Q: An isoleucine sits midway along the target strand that this minibinder lies against. What is the target?

A: A D-galactoside-specific lectin-like protein from Mya arenaria, or possibly one domain of it. Every structure and outcome here is computed, with no laboratory measurement behind it.

Q: The target sequence is: MESLLKANQKQGLDTITELASRIEFRLTAIQHELENLKNITEDAIICEGLKGHIQCSPGQKISVYNANYGRTNNGTICPPGPTSNPNCRAADSYTSIYNACNNKQRCDLAANNRVYGDPCPGTYKYIEVKFACLWE

The starting binder is: LRLRLRRLIYFYNADAGIDPERMERALRRRILDSEAVYIAYSEVEYDPDNNTYIITIYYYVAV

Predicted starting complex, target first:
């Protein structure tokens, strides 16, 4: 009698635990889909001479929709050097950054002329990446 | 009016001699003057291995 009652109690607890795990999994999946629907956009800037990174939360992947090494802003972005040429784009930098980062959880980037070439000598440059973090 | 959340992540060299809190305020002001409806949150982090300040700004824009 007593051992049967203990076995029934344990089976009931195991069933409740299994149901709770299934509910938690479904709630997590719904949360991930809601985050993707928010369509949050990210902008990362890495000034010339530096290493930086872009990174999504665990389980998310980077989706790159724009990138450049150069200067497209003549204002306060990366100010220690010459900023007056806002039309500076390394021709293949989008493709290079896309291939390095797209569909990755994290990518490391180095903002230097050795990696991308120098599209505008005498202008202080930066990497700019526009991306989103998407759940898969 | 609908709002979209954006995040700016900004890396600059500590050797630039620019106070990170002053840089954060300048970036917040620039974003508010150009595209943001309001700033939700921002922070400054220092990476000693690369001598780099990292400024992160979360803000809303109208879509």
């Amino acid at each position: 009698m007593e051992s049967l009652l203990k076995a029934n109690q344990k089976q009931g607890l195991d069933t409740i635990t299994e149901l709770a795990s299934r509910i938690e999994f479904r709630l997590t999946a719904i949360q991930h889909e809601l985050e993707n629907l928010k369509n949050i956009t990210e902008d990362a800037i890495i000034c010339e001479g530096l290493k930086g990174h872009i990174q999504c939360s665990p389980g998310q992947k980077i989706s790159v929709y724009n990138a450049n090494y150069g200067r497209t802003n003549n204002g306060t972005i990366c100010p220690p050097g010459p900023t007056s040429n806002p039309n500076c784009r390394a021709a293949d930098s989008y493709t290079s950054i896309y291939n390095a980062c797209n569909n990755k959880q994290r990518c490391d980037l180095a903002a230097n002329n050795r990696v991308y070439g120098d599209p505008c000598p005498g202008t202080y440059k930066y990497i700019e990446v526009k991306f989103a973090c998407l759940w898969e | 009016l609908r709002l979209r959340l954006r995040r700016l992540i900004y890396f600059y060299n500590a050797d630039a001699g620019i106070d990170p809190e002053r840089m954060e305020r300048a970036l917040r002001r620039r974003i508010l003057d150009s595209e943001a409806v309001y700033i939700a949150y921002s922070e400054v982090e220092y990476d000693p291995d690369n001598n780099t300040y990292i400024i992160t700004i979360y803000y809303y824009v109208a879509v």

How do they meet?

A: The binder's first strand forms backbone hydrogen bonds with target Thr41, Asp43, Ile45 (that isoleucine) and Cys47. Its following loop and helix lie against the target loop around Pro79. Each step is compared with the best design so far, the reference.

Q: How would D15N change the binder's engagement with the target?

A: Predicted engagement is about unchanged, so the reference stays. Neither aspartate nor asparagine at this binder loop position makes steady target contact, which may be why the charge matters little.

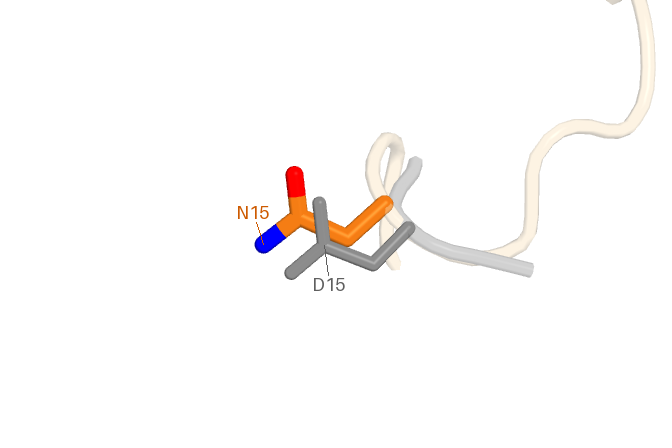
D15N, with no target residue close enough to draw; close-ups show old side chains in gray, new ones in orange and target residues in blue. Only one of the repeated predictions is pictured each time, with dashes for its possible hydrogen bonds; the text goes by what most predictions agree on, which may be fewer bonds.

Q: Does A26L strengthen the binder's hold?

A: No, predicted binding stays roughly where it was, and the mutation is dropped. Neither residue at this helix position steadily touches the target, though binder Arg30 gains a hydrogen bond to target Thr76.

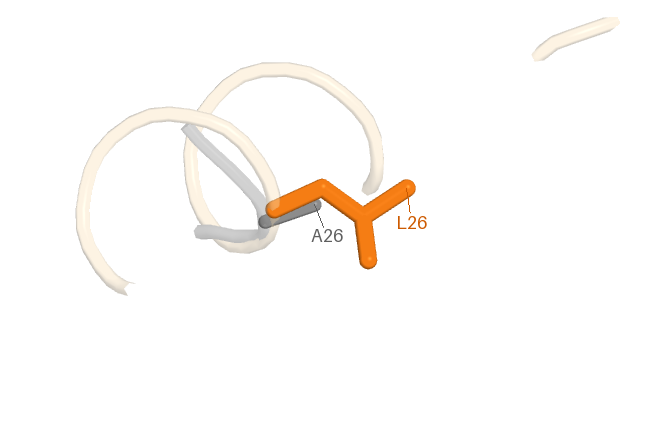
A26L, with no target residue near enough to draw.

Q: Describe the change in predicted affinity from L8F with A26E.

A: Predicted affinity rises, and this becomes the reference. On the binder's first strand, Phe8 packs on target Asp43 and Ile45 as leucine did, perhaps covering them better, while Glu26 makes no steady contact. Binder Arg7 gains a hydrogen bond to target Gln55's backbone, and binder Tyr10 stops packing on target Cys78. Neither mutation can be credited alone.

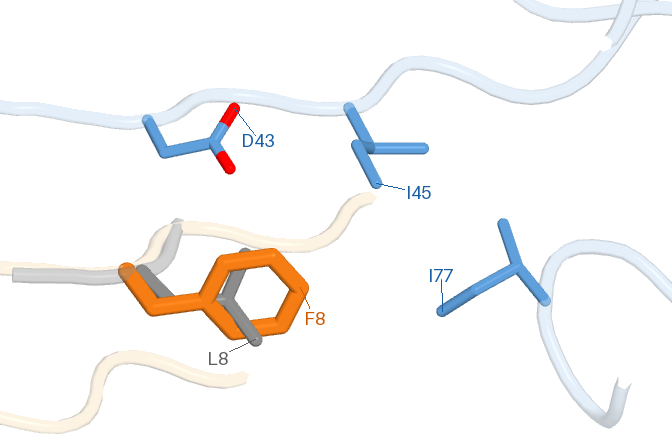
L8F beside target Asp43, Ile45 and Ile77.

Q: Say what R30L does to the interaction.

A: It loosens the modelled interaction greatly and is set aside. Arg30, on the binder's helix, only grazes target Asn73 and Thr76, yet leucine leaves no reliable pose. Those polar neighbors may suit arginine better, but such light contacts don't explain so large a loss.

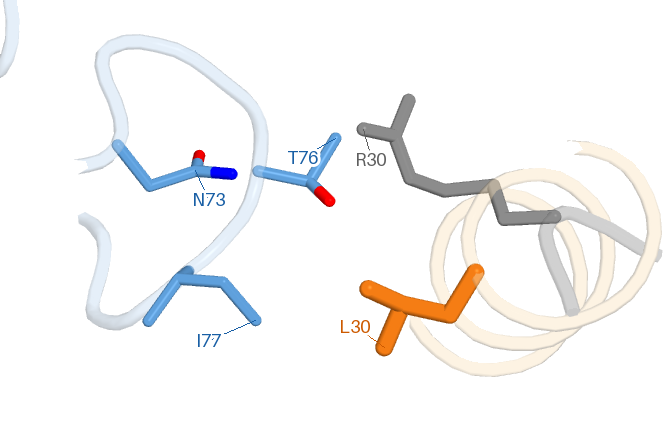
R30L laid onto the reference pose, near target Asn73, Thr76 and Ile77.

Q: How would F11Q with Y12N alter engagement?

A: Predicted engagement weakens sharply, with no dependable pose, so both are dropped. Binder Phe11 pairs its backbone with target Ile45 and Cys47 and packs on Ile46, Gly52 and His53. Binder Tyr12 just brushes target Cys47 and Leu50. Losing Phe11's nonpolar ring is the likelier cause, though the mutations aren't separated.

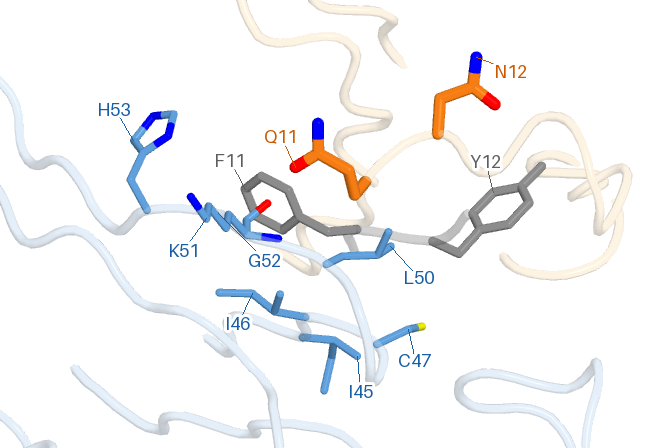
F11Q and Y12N among target Ile45, Ile46, Cys47, Leu50, Gly52 and His53.

Q: Do R7K and F8W together strengthen the hold?

A: No, predicted binding gets far weaker, the pose is uncertain, and the reference stands. Besides its backbone pairing, binder Arg7 forms a salt bridge with target Glu42 and a hydrogen bond to Gln55's backbone. Lysine keeps the charge but offers fewer hydrogen-bonding groups, while tryptophan may be too bulky where Phe8 meets target Asp43 and Ile45. Either could be responsible.

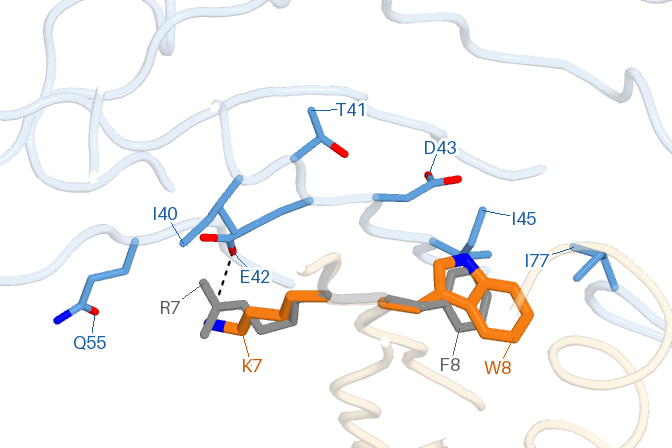
R7K and F8W near target Glu42, Asp43, Ile45 and Gln55.

Q: What happens to affinity with M23A?

A: Predicted affinity holds steady, and methionine stays. Binder Met23, on the helix, packs on target Pro79 in the starting design but has no steady contact in the reference. Alanine has none either, so there seems little to lose.

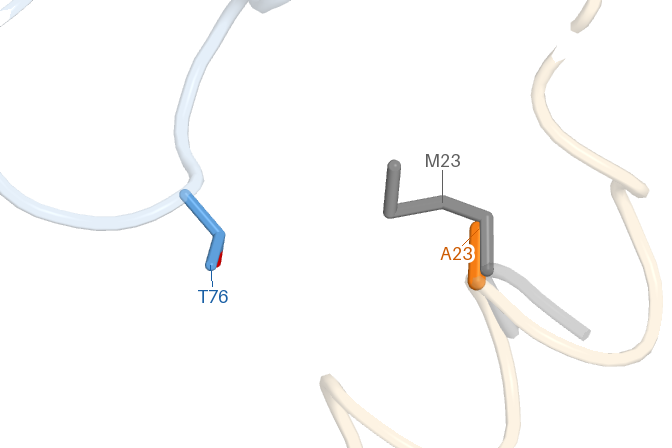
M23A near target Thr76.

Q: Say what I18R does to the interaction.

A: It loosens the predicted interaction and isn't kept. Binder Ile18 packs from its loop onto target Pro79, which arginine hardly reaches. A compact hydrophobic side chain probably suits the proline ring better than a long charged one.

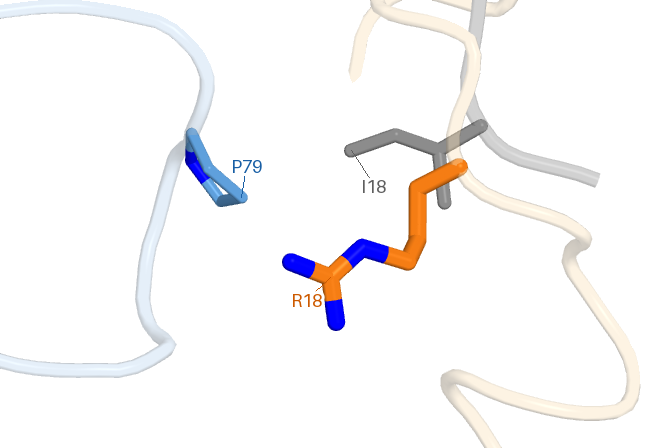
I18R beside target Pro79.

Q: How would F8Q change engagement?

A: Modelled engagement weakens, so Phe8 remains. Glutamine keeps the packing on target Asp43 but loses Ile45, plausibly a poor partner for an amide. Binder Arg7 also loses its bond to target Gln55 and binder Ile9 its packing on target Ala44, although Tyr10 packs on target Cys78 again.

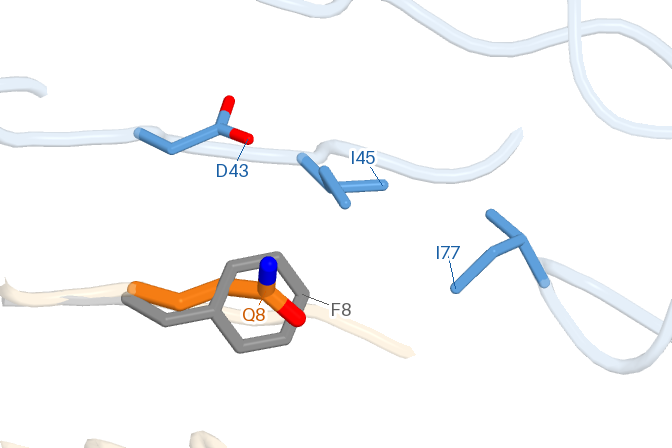
F8Q beside target Asp43, Ile45 and Ile77.

Q: Does R30E strengthen the hold?

A: No, predicted binding gets weaker, and arginine stays. Yet where Arg30 only skims target Asn73 and Thr76, glutamate packs on and hydrogen-bonds to Thr76, and binder Tyr10 regains its packing on target Cys78. The contacts don't account for the decline.

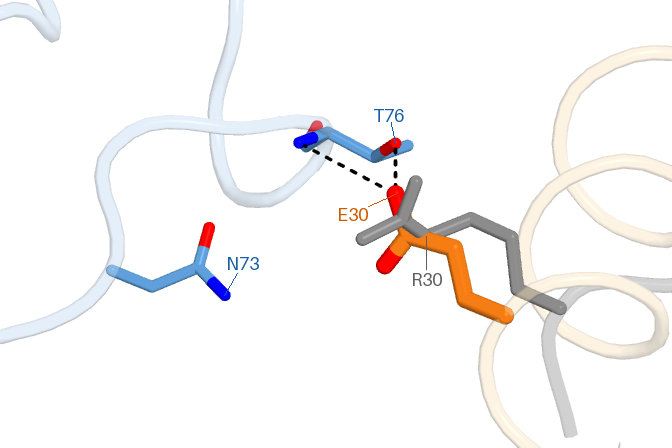
R30E near target Asn73 and Thr76.

Q: Describe the change in affinity from F8Y.

A: Predicted affinity falls, and the reference is retained. Tyrosine packs on target Asp43 and Ile45 just as phenylalanine does, and binder Tyr10 again packs on target Cys78. The added hydroxyl may be awkward to bury here, though no lost contact shows it.

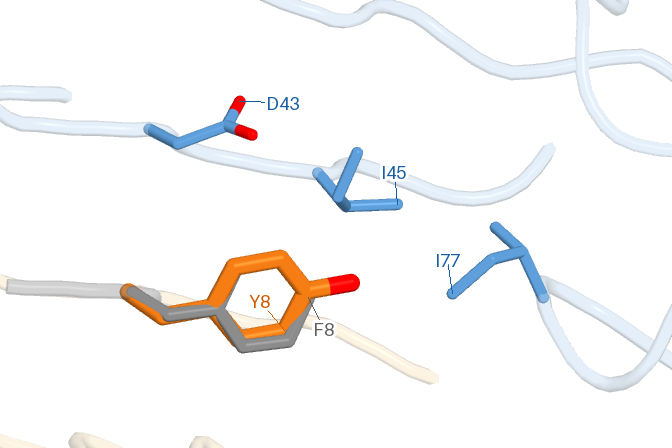
F8Y beside target Asp43, Ile45 and Ile77.

Q: What does L5P do to the interaction?

A: It tightens the predicted interaction and joins the reference. Near the start of the binder's first strand, proline packs on target Ile40 as leucine did. The contacts offer no explanation, but proline's ring may steady the backbone where pairing begins.

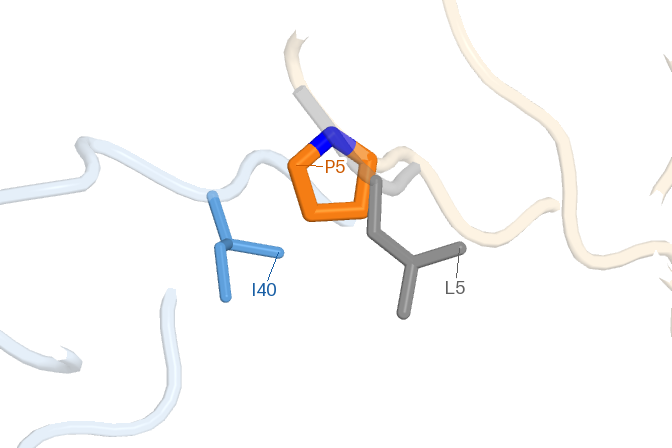
L5P beside target Ile40.

Q: How would F8L with R30L change engagement?

A: Predicted engagement weakens greatly, and neither is kept. Leu8 still packs on target Asp43 and Ile45, while position 30 trades a glancing contact with target Thr76 for one with Ile77. Binder Tyr10 and Met23 gain packing on target Cys78 and Pro79, respectively. R30L's earlier result makes it the suspect, but F8L may contribute.

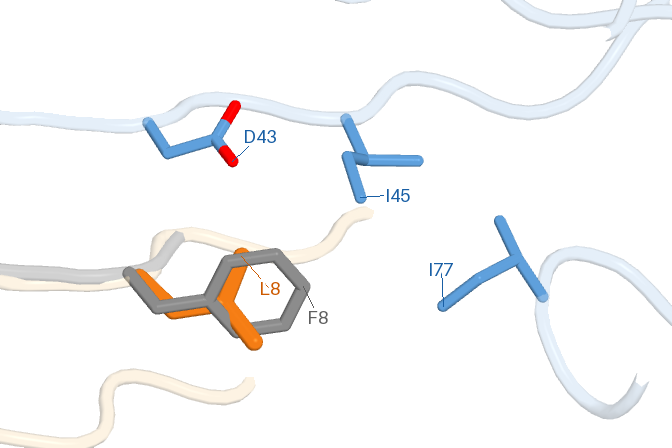
F8L beside target Asp43, Ile45 and Ile77.

Q: Does R6N strengthen the hold?

A: No, modelled binding gets weaker, so Arg6 stays on the binder's strand. Asparagine replaces arginine's packing on target Thr41 with a hydrogen bond, and binder Tyr10 gains packing on target Cys78. Arginine's length, or its charge near an acidic strand, may be worth more.

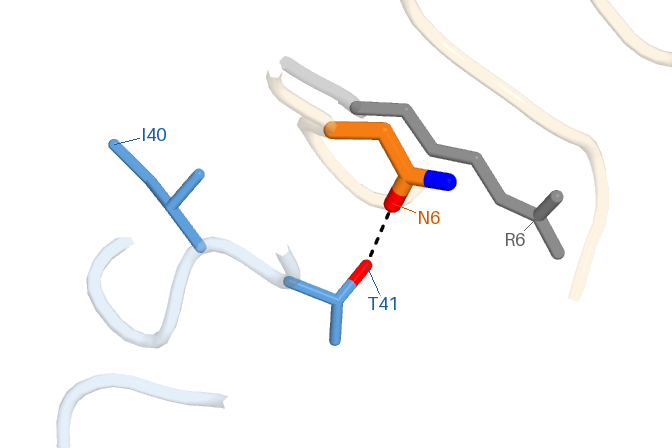
R6N beside target Ile40 and Thr41.

Q: Describe the change in affinity from I9K.

A: Predicted affinity rises greatly, giving a new reference. Like isoleucine, Lys9 pairs its backbone with target Asp43 and Ile45 and packs on Ala44. Binder Pro5, Arg7 and Tyr41 gain packing on target Lys38, Ile40 and His32, respectively. Positive charge may complement target Glu42 and Asp43, although Lys9 shows no salt bridge.

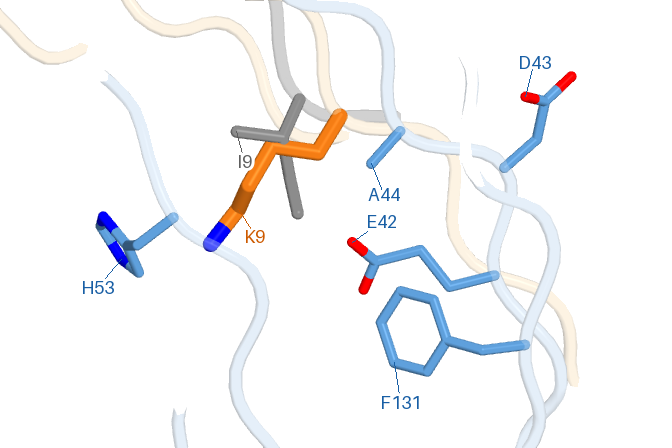
I9K among target Glu42, Asp43, Ala44, His53 and Phe131.

Q: Say what R30L does to the interaction in this reference.

A: It loosens the predicted interaction severely and is rejected. Binder Arg30 now packs on and hydrogen-bonds to target Thr76. Leucine's side chain cannot make that bond, which may contribute, and no trustworthy pose emerges.

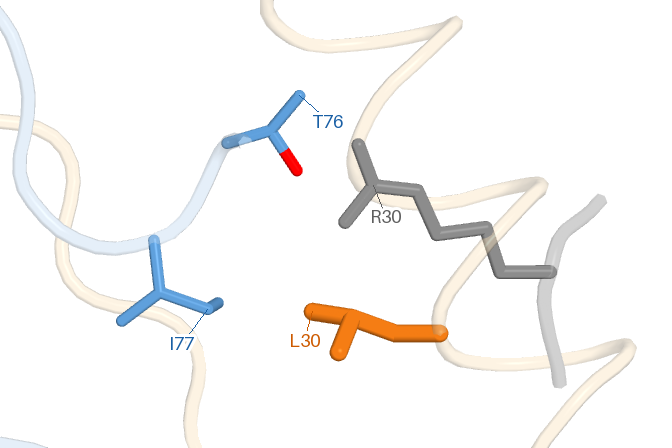
R30L laid onto the reference pose, near target Thr76 and Ile77.

Q: Which design is best overall?

A: The one carrying L5P, L8F, I9K and A26E, predicted to bind far better than the start, with a confidently modelled interface.

Its sequence is: LRLRPRRFKYFYNADAGIDPERMERELRRRILDSEAVYIAYSEVEYDPDNNTYIITIYYYVAV

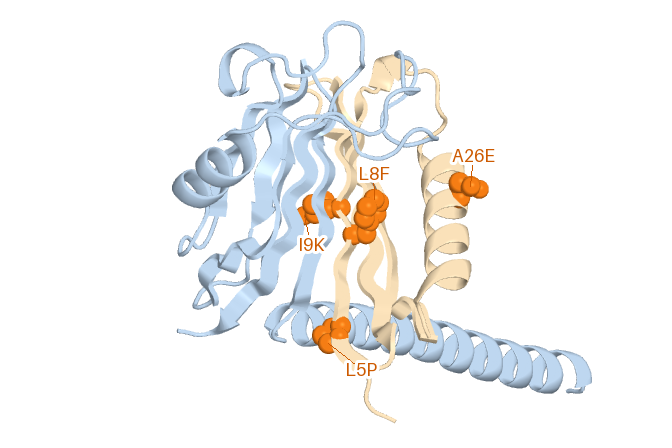
The final complex, with the target pale blue, the binder pale orange and side chains differing from the start as orange spheres.

Q: What does this target want from a binder?

A: The predictions favor a strand paired with target Thr41 through Cys47. Along it they favor binder Pro5 against target Ile40, Arg6 at Thr41, Arg7 at Glu42, Phe8 over Ile45 and Lys9 over Ala44. Binder Tyr10 and Phe11 supply aromatic packing, though neither is tested alone.

Beyond that strand, they favor hydrophobic Ile18 on target Pro79 and Arg30 by target Thr76. Binder Tyr41, Tyr58 and Tyr60 meet the target helix at His32 and Glu35, but are untested. Binder positions 15, 23 and 26 look tolerant.

The predictions disfavor glutamine or tyrosine at binder position 8, asparagine at 6, arginine at 18, and glutamate or especially leucine at 30, along with the pairs F11Q with Y12N and R7K with F8W.